# Stepwise mutations in a nanobody against a YtkA-like domain

Our target is a YtkA-like domain-containing protein from Paenibacillus ginsengarvi, possibly just one domain of it: MYAVSIESPEQIKIKEVFSMTATLLNSSSNRVAIRHASKLFKFIIKDSKGKRVNVIAMADVGKVGPFGTNETLTEQYEYKLESPGQYEVSAIAVFQIGDGEHQENYELETNKLVIEVMR

Our starting binder is this nanobody: QVQLVESGGGLVRTGGSLRLSCAASGSFSRFPGRKWYRQAPGLQREWIATILINGNVNYASSVEGRFTGSRENEETVYLYLNNLEPEDTAVYYCEVRDIVDNKSYWGQGTQVTVSS

Co-folded model of the target and the binder:
């Protein structure tokens, strides 16, 4: 079992650089090998109309490493919003577990949070 | 079962300081973020700060510069309240979200009273 979450501020000012953190937990009883692209998470910021406002470029170079029971992997993402209003934020972890012919693919979306951007 | 305990509230004079603590039965790996809220009588609960798993803290503008959040260890975070004003009088709450079940859990709160 693998779990993901995102944390963010609830309020920021326009043009203020803010930081979000996404976390992947190995809640299984097994120590495994994990594989993913250069980034584990694709962060998503949408405006009040549901339009995605951020773009993430991802290199095709993959990473492989151990992933122990109750271990977490975290990524931080910084951004700046230019217009006031409410924005929805989330992230998607894209990774593979296991070795050889029994690799399992995962695509897990975090909870969604609302950030209010104040003047 | 998640157990949260806030502590450190009390009565202080204007200009005084307090340190609040929030201890959760579990590590930051299970509860990757900790949030502080407060609720004064007759008002809605107000978000104050988010303490992230990496130790970074986001603050509401109403308290920025006066309050400081920090991570003590895998179970406990602090909120330092400085230059307190009567308007800071409230019950202060800690909230965590369990990454596995995606549910929020709250403590019972700790009272802060600031006298003039």
């Amino acid at each position: 079992m693998y779990a993901v979450s995102i944390e963010s501020p609830e309020q920021i000012k326009i043009k203020e650089v803010f930081s979000m953190t996404a976390t992947l937990l190995n809640s299984s009883s097994n120590r495994v090998a994990i594989r993913h692209a250069s980034k584990l998470f694709k962060f998503i910021i949408k405006d009040s109309k549901g339009k995605r406002v951020n773009v993430i470029a991802m290199a095709d170079v993959g990473k492989v490493g151990p992933f122990g029971t109750n271990e977490t992997l975290t990524e931080q993402y910084e951004y700046k919003l230019e217009s006031p209003g409410q924005y929805e934020v989330s992230a998607i972890a894209v990774f593979q577990i296991g070795d050889g012919e029994h690799q399992e693919n995962y695509e897990l979306e975090t909870n969604k949070l609302v950030i209010e951007v104040m003047r | 079962q998640v157990q949260l305990v806030e502590s450190g509230g009390g009565l202080v004079r204007t200009g005084g300081s307090l340190r609040l603590s929030c201890a959760a039965s579990g590590s930051f790996s299970r509860f990757p973020g900790r949030k502080w809220y407060r609720q004064a009588p007759g008002l809605q609960r107000e978000w104050i700060a988010t303490i992230l798993i990496n130790g970074n803290v986001n603050y509401a503008s109403s308290v920025e510069g006066r309050f400081t959040g920090s991570r003590e260890n895998e179970e406990t975070v602090y909120l330092y309240l400085n230059n307190l004003e009567p308007e800071d009088t409230a019950v202060y709450y800690c909230e965590v979200r369990d990454i596995v079940d995606n549910k929020s859990y709250w403590g019972q709160g700790t009272q802060v009273t600031v006298s003039s």

We number residues sequentially along each chain, without an antibody scheme. The site spans the target's strands around Ala3 to Glu7, Ser19 to Leu25 and Thr72 to Gln76, plus loop residues such as Pro9, Glu10 and Asn111. The nanobody meets it with all three CDR loops and part of its framework.

Every structure and effect here is computed, a prediction judged at the interface rather than a measurement. Each step mutates the current lead, the best design so far, and is compared with it.

## P32F and I99F

We begin with two phenylalanines. The binder's Pro32, in CDR1, rests against target Thr23, while its Ile99, in CDR3, lies across target Ala3, Val4, Ser5, Thr23 and Leu25.

The variant ranks far lower, with no reliable binding pose. Either ring might crowd this surface, but we cannot separate them here. We keep the starting design.

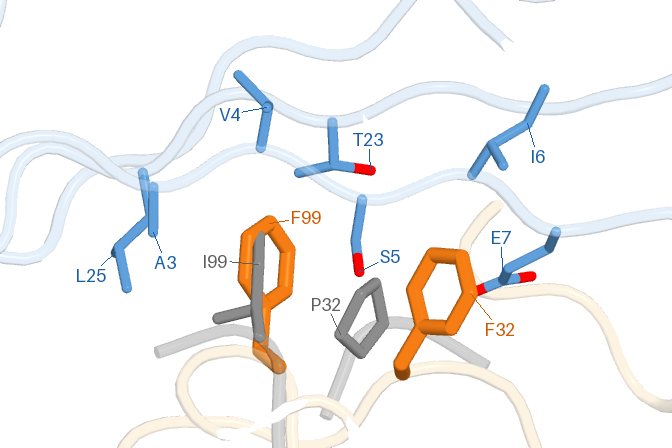
P32F and I99F near target Ala3 to Glu7, Thr23 and Leu25, with old side chains gray, new ones orange and target residues blue. Dashes in these pictures mark polar contacts in a single prediction; a bond that most other predictions lack is treated as absent in the text.

## G33R and I53Y

The binder's Gly33, in CDR1, only grazes target Glu7, and its Ile53, in CDR2, sits against target Thr74.

Predicted binding is sharply reduced, and the model cannot place the nanobody with confidence. Arginine beside a glutamate sounds attractive, but both mutations add bulk, and either may not fit. Neither is kept.

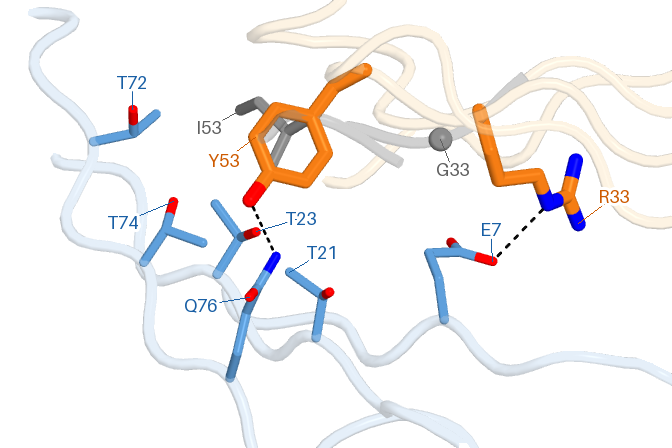
G33R and I53Y with target Glu7, Thr21, Thr23, Thr74 and Gln76.

## S29Q and N54H

In CDR1, Ser29 brushes target Leu25, Asn70 and Thr72. In CDR2, Asn54 hydrogen-bonds to target Gln76.

The pair scores below the current lead and is dropped. Gln29 now leans on target Thr72, but His54 only skims target Thr21 and Gln76, and the binder's Ile53 leaves target Thr74. The CDR2 losses probably outweigh the new contact.

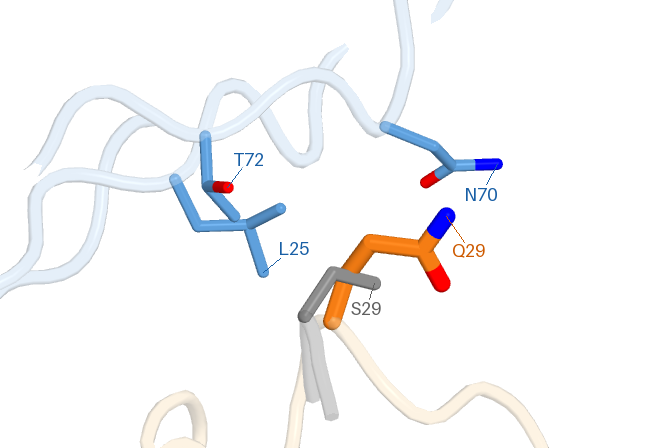
S29Q beside target Leu25, Asn70 and Thr72.

## R30K

Next comes an exchange of positive side chains at CDR1's Arg30, which has no stable contact with the target.

The modelled interface improves, and this becomes the current lead. Lys30 settles against target Leu25 and Thr72. The charge is the same, so the likely difference is shape: a slim lysine may lie where arginine's broad tip does not.

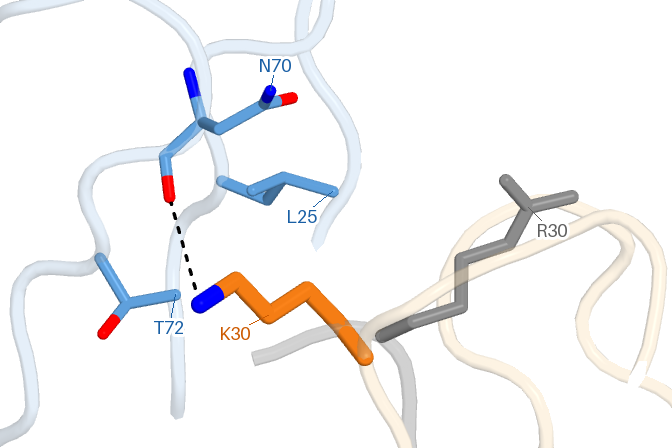
R30K beside target Leu25, Asn70 and Thr72.

## I53F and N58Y

Both positions are in CDR2. In the current lead, Ile53 touches target Thr21 and Thr74, while Asn58 touches target Pro9 and hydrogen-bonds to the backbone of target Ser19.

Predicted binding is essentially unchanged, so the lead stays. Phe53 keeps target Thr74 and makes a backbone hydrogen bond to target Glu7. Tyr58 preserves the asparagine's contacts and adds target Phe18. Elsewhere, packing shifts, and the binder's Thr50 loses its bond to the backbone of target Ser8. Gains and losses seem to cancel.

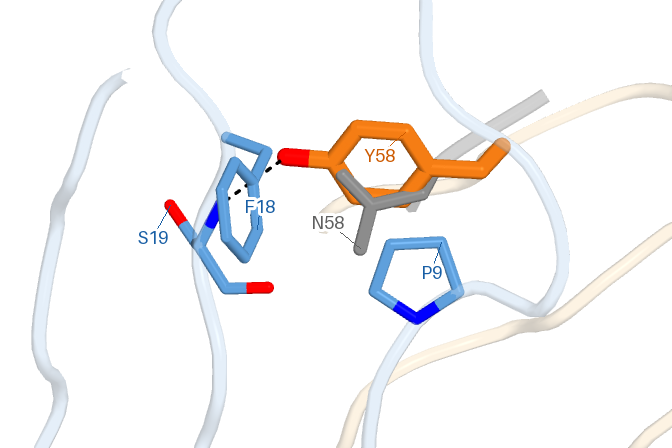
N58Y with target Pro9, Phe18 and Ser19.

## P32F

Now we try this mutation alone. In the current lead, Pro32 lightly touches target Ser5, Glu7 and Thr23.

It scores far below the lead, yields no dependable pose and is discarded. Proline may hold CDR1 in shape, or leave no room for a larger residue. Since P32F is so damaging alone, our first step cannot tell us what I99F does.

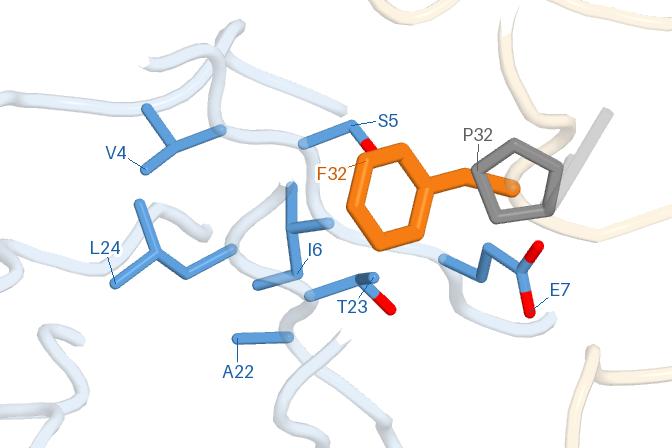
P32F, laid onto the earlier design's pose, near target Val4 to Glu7 and Ala22 to Leu24.

## N54A and R97T

Here two side chains get shorter. CDR2's Asn54 hydrogen-bonds to target Gln76, and CDR3's Arg97 lies against target Asn111.

Predicted affinity decreases steeply, and the model finds no convincing complex. Alanine has no side-chain group for that bond, and threonine lacks arginine's reach and charge. Either could be responsible, and both original residues stay.

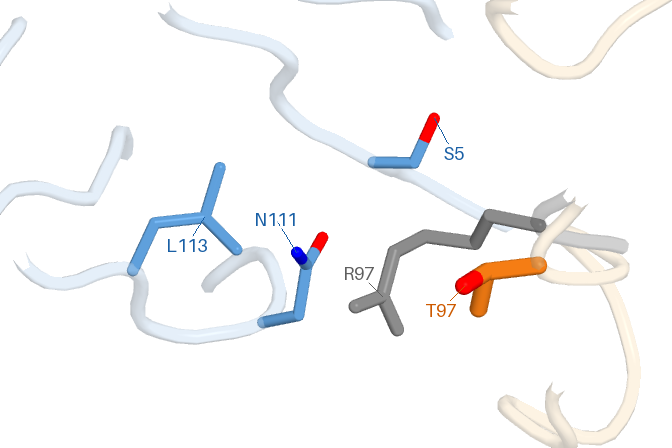
R97T near target Ser5, Asn111 and Leu113.

## N58R

We return to the binder's Asn58, which touches target Pro9 and bonds to the backbone of target Ser19.

With arginine, the design ranks much lower and has no trustworthy pose, so we keep asparagine. Size alone is an unlikely explanation, because tyrosine was accommodated alongside I53F. A long, charged side chain may suit this partly nonpolar spot poorly.

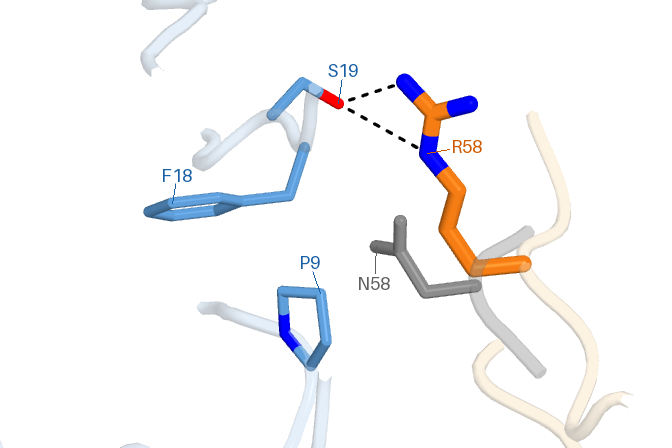
N58R near target Pro9, Phe18 and Ser19.

## I99E

This step puts a charge on CDR3, where Ile99 covers target Ala3, Val4, Ser5, Thr23 and Leu25.

The variant scores far below the lead, its placement is uncertain, and we set it aside. That patch is uncharged and largely nonpolar, so a glutamate would probably give up water without finding a partner.

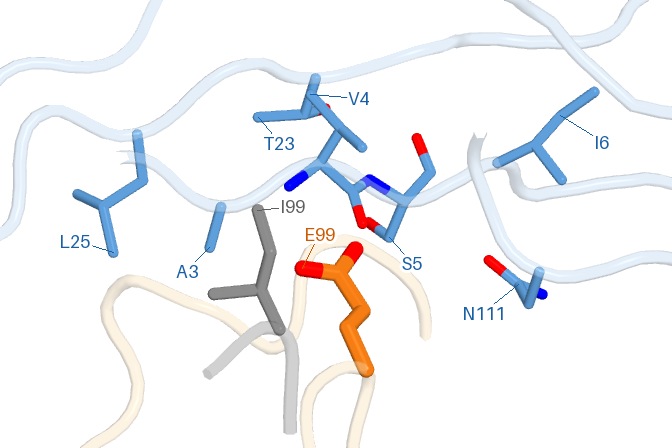
I99E, laid onto the earlier design's pose, near target Ala3 to Ile6, Thr23, Leu25 and Asn111.

## N54R

Now the binder's Asn54, hydrogen-bonded to target Gln76, changes by itself.

The modelled interface deteriorates badly, and asparagine stays. Arg54 does form hydrogen bonds, but to target Thr74 and its backbone instead. So new bonds need not make up for an old one. Every replacement tried here has ranked lower, which suggests that asparagine's short reach to target Gln76 matters.

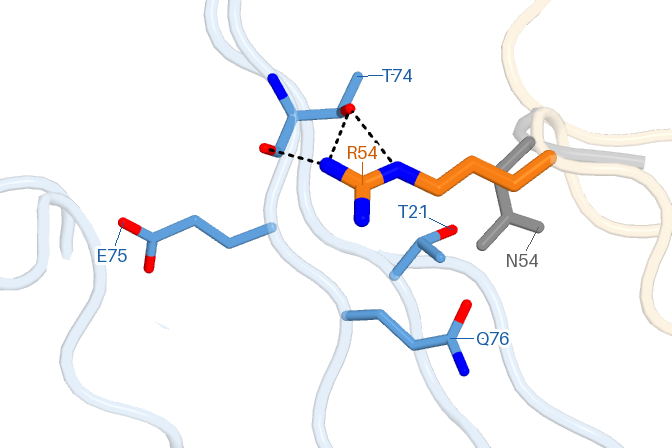
N54R with target Thr21, Thr74, Glu75 and Gln76.

## P32K

Lysine now replaces the binder's Pro32, which sits lightly against target Ser5, Glu7 and Thr23.

Predicted binding is greatly reduced, with no credible pose, and the lead is unchanged. The nearby glutamate does not rescue it. An aromatic and a charged residue fare alike here, pointing to proline's compactness or rigidity.

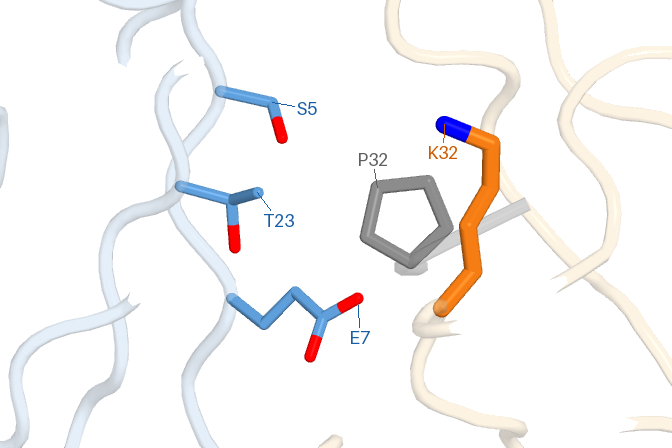
P32K near target Ser5, Glu7 and Thr23.

## N56Y and N102Q

CDR2's Asn56 hydrogen-bonds to target Gln76, while CDR3's Asn102 just brushes target Asn111.

This design ranks higher, and both mutations enter the current lead. Tyr56 gives up the bond and lies against target Ser19. Gln102, one carbon longer than asparagine, reaches the backbone of target Val4 with a hydrogen bond. The binder's Leu52 also picks up target Met20, although its Lys30 leaves target Leu25 and Thr72. The ring and the backbone bond could each help, and we cannot divide the credit.

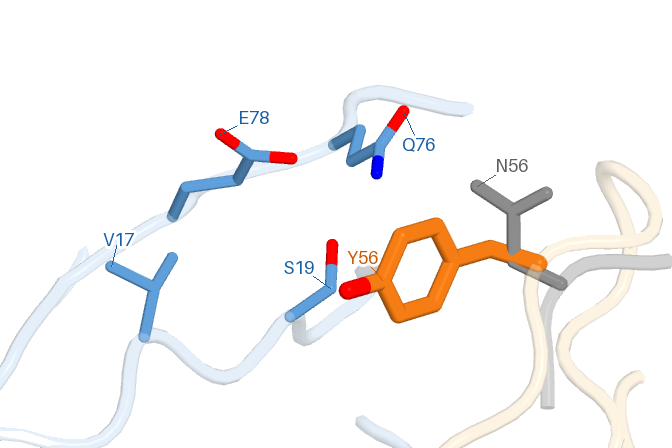
N56Y with target Val17, Ser19, Gln76 and Glu78.

## L52H

The binder's Leu52, in CDR2, rests on target Glu7, Ser19, Met20 and Thr21.

Predicted affinity increases, and we carry histidine forward. His52 still touches target Glu7, Met20 and Thr21, and now hydrogen-bonds to that threonine. The binder's Arg97 gains a bond to the backbone of target Ile6, while its Ile53 slips off target Thr21. Histidine probably suits this fairly polar surface because it can both pack and hydrogen-bond.

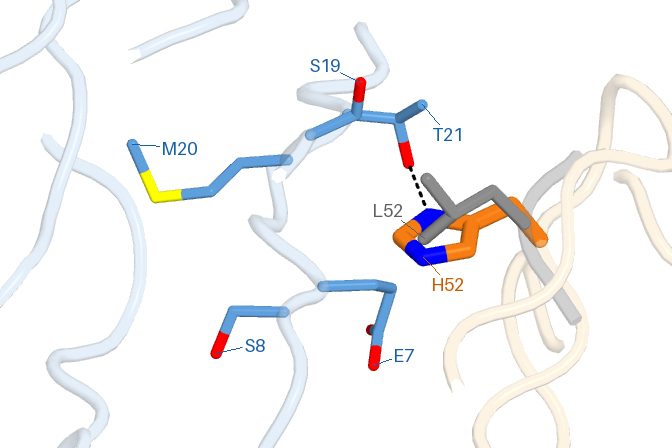
L52H with target Glu7, Ser8 and Ser19 to Thr21.

## I99V

Here we remove a single carbon from the binder's Ile99, which spans target Ala3, Val4, Ser5, Thr23 and Leu25.

The modelled interface deteriorates markedly, so isoleucine stays. Val99 keeps target Ala3 to Ser5 but no longer reaches Thr23 or Leu25. The binder's Arg97 loses both its bond to target Ile6 and its salt bridge with target Glu7, and Asn58 loses its bond to target Ser19. Being nonpolar is apparently not enough: bridging the two strands may steady the whole interface.

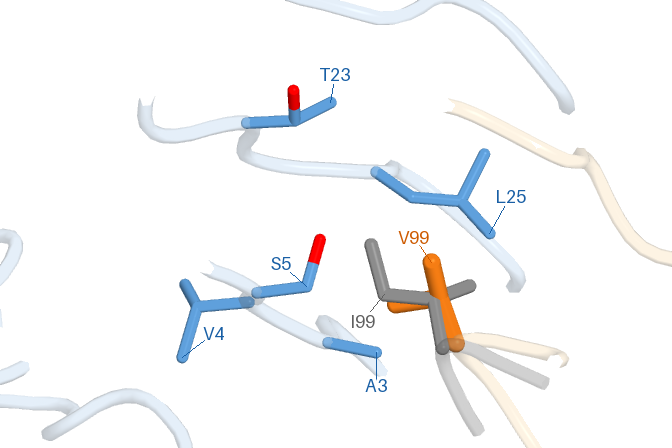
I99V with target Ala3, Val4, Ser5, Thr23 and Leu25.

## V100P and Q102I

In CDR3, Val100 grazes target Met1, Ala3 and Leu25, and Gln102 bonds to the backbone of target Val4.

The pair ranks far lower and is not kept. Pro100 only brushes target Ala3 and Leu25, while Ile102 meets target Asn111 and lacks the backbone bond. The binder's Lys30 gains target Asn70, but its Ile99 loses target Ser5 and Thr23. The missing bond, a loop reshaped by proline, or both could explain this.

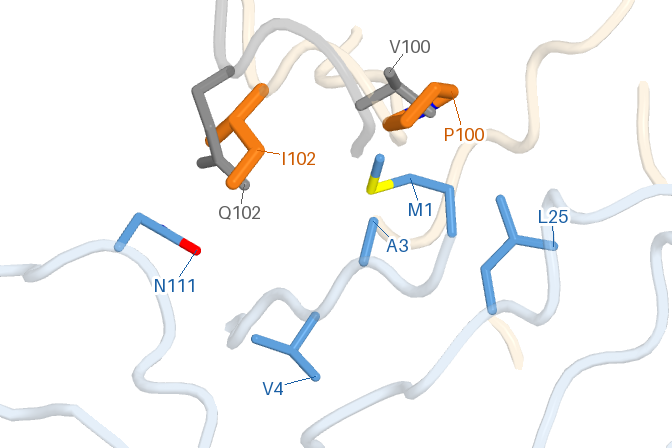
V100P and Q102I with target Met1, Ala3, Val4, Leu25 and Asn111.

## H52N and I99S

The binder's His52 touches target Glu7, Met20 and Thr21, bonding to the last. Its Ile99 covers the patch from target Ala3 across to Leu25.

Predicted affinity decreases sharply, no reliable pose emerges, and we drop both. Given what valine did at position 99, the smaller serine is a likely culprit, though we cannot clear H52N.

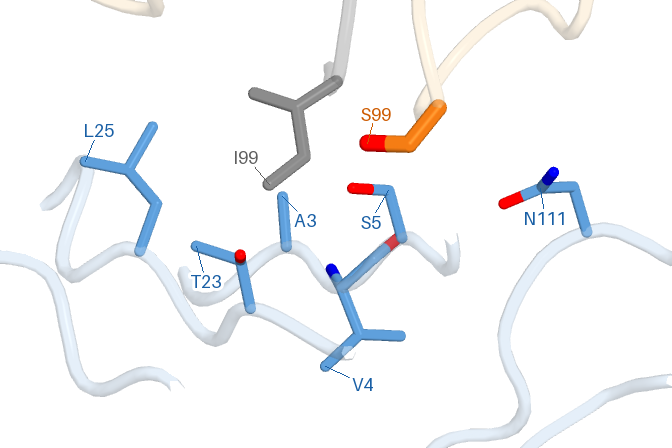
I99S, laid onto the earlier design's pose, near target Ala3 to Ser5, Thr23, Leu25 and Asn111.

## T50H

CDR2's Thr50 nestles against target Ser8 and hydrogen-bonds to its backbone.

Histidine scores far below the current lead and is not adopted. His50 contacts and hydrogen-bonds to target Glu7 and Glu10, and neighboring binder residues gain contacts too. But the Ser8 bond is gone, the framework's Tyr37 loses its hold on target Glu10, and the binder's Pro32 leaves target Thr23. The larger ring seems to make its bonds by displacing established ones.

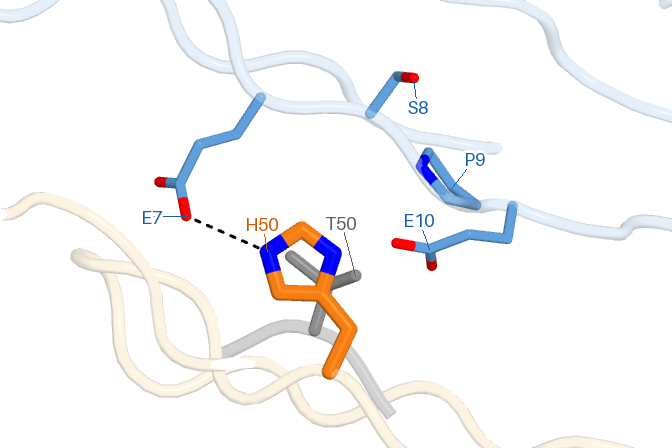
T50H with target Glu7, Ser8, Pro9 and Glu10.

## T50Y

Tyrosine now takes the place of the binder's Thr50, the partner of target Ser8.

Predicted binding is again strongly reduced, this time without a settled pose, so threonine stays. Both ring replacements suggest a tight space suited to a small hydrogen-bonding side chain.

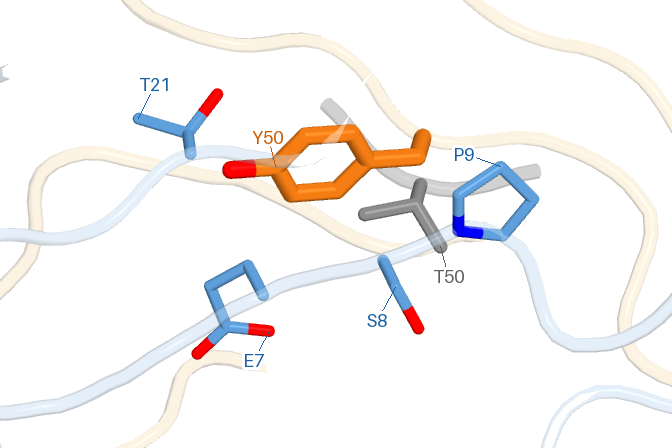
T50Y near target Glu7, Ser8, Pro9 and Thr21.

## The resulting design

The best design carries R30K, L52H, N56Y and N102Q. It ranks far above the start, and its interface is predicted with confidence.

Its sequence is: QVQLVESGGGLVRTGGSLRLSCAASGSFSKFPGRKWYRQAPGLQREWIATIHINGYVNYASSVEGRFTGSRENEETVYLYLNNLEPEDTAVYYCEVRDIVDQKSYWGQGTQVTVSS

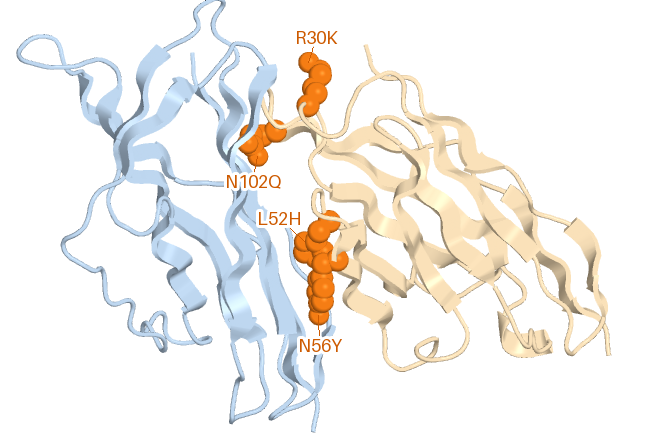
The final complex, with the target pale blue, the binder pale orange and side chains that differ from the start as orange spheres.

## What this target wants from a binder

In CDR3, the predictions favor isoleucine at 99, nonpolar and long enough to bridge target Ala3 to Ser5 with Thr23 and Leu25. Beside it, the binder's Arg97 engages target Ile6, Glu7 and Asn111, and its Gln102 bonds to the backbone of target Val4.

In CDR2, they favor compact hydrogen-bonding residues: Thr50 for target Ser8, His52 for Thr21, Asn54 for Gln76 and Asn58 for Ser19. The binder's Tyr56 adds packing, although its benefit was only seen together with Gln102.

In CDR1, they favor proline at 32. Lysine at 30 helped when introduced, but its contacts do not persist. Around target Glu10, the binder's Lys35 forms a salt bridge, Tyr37 a hydrogen bond and Trp47 close packing, though none was varied.

The predictions argue against shortening or charging position 99, replacing Pro32, putting a ring at 50, or putting arginine at 54 or 58. Above all, they favor new contacts that leave the core of the interface in place.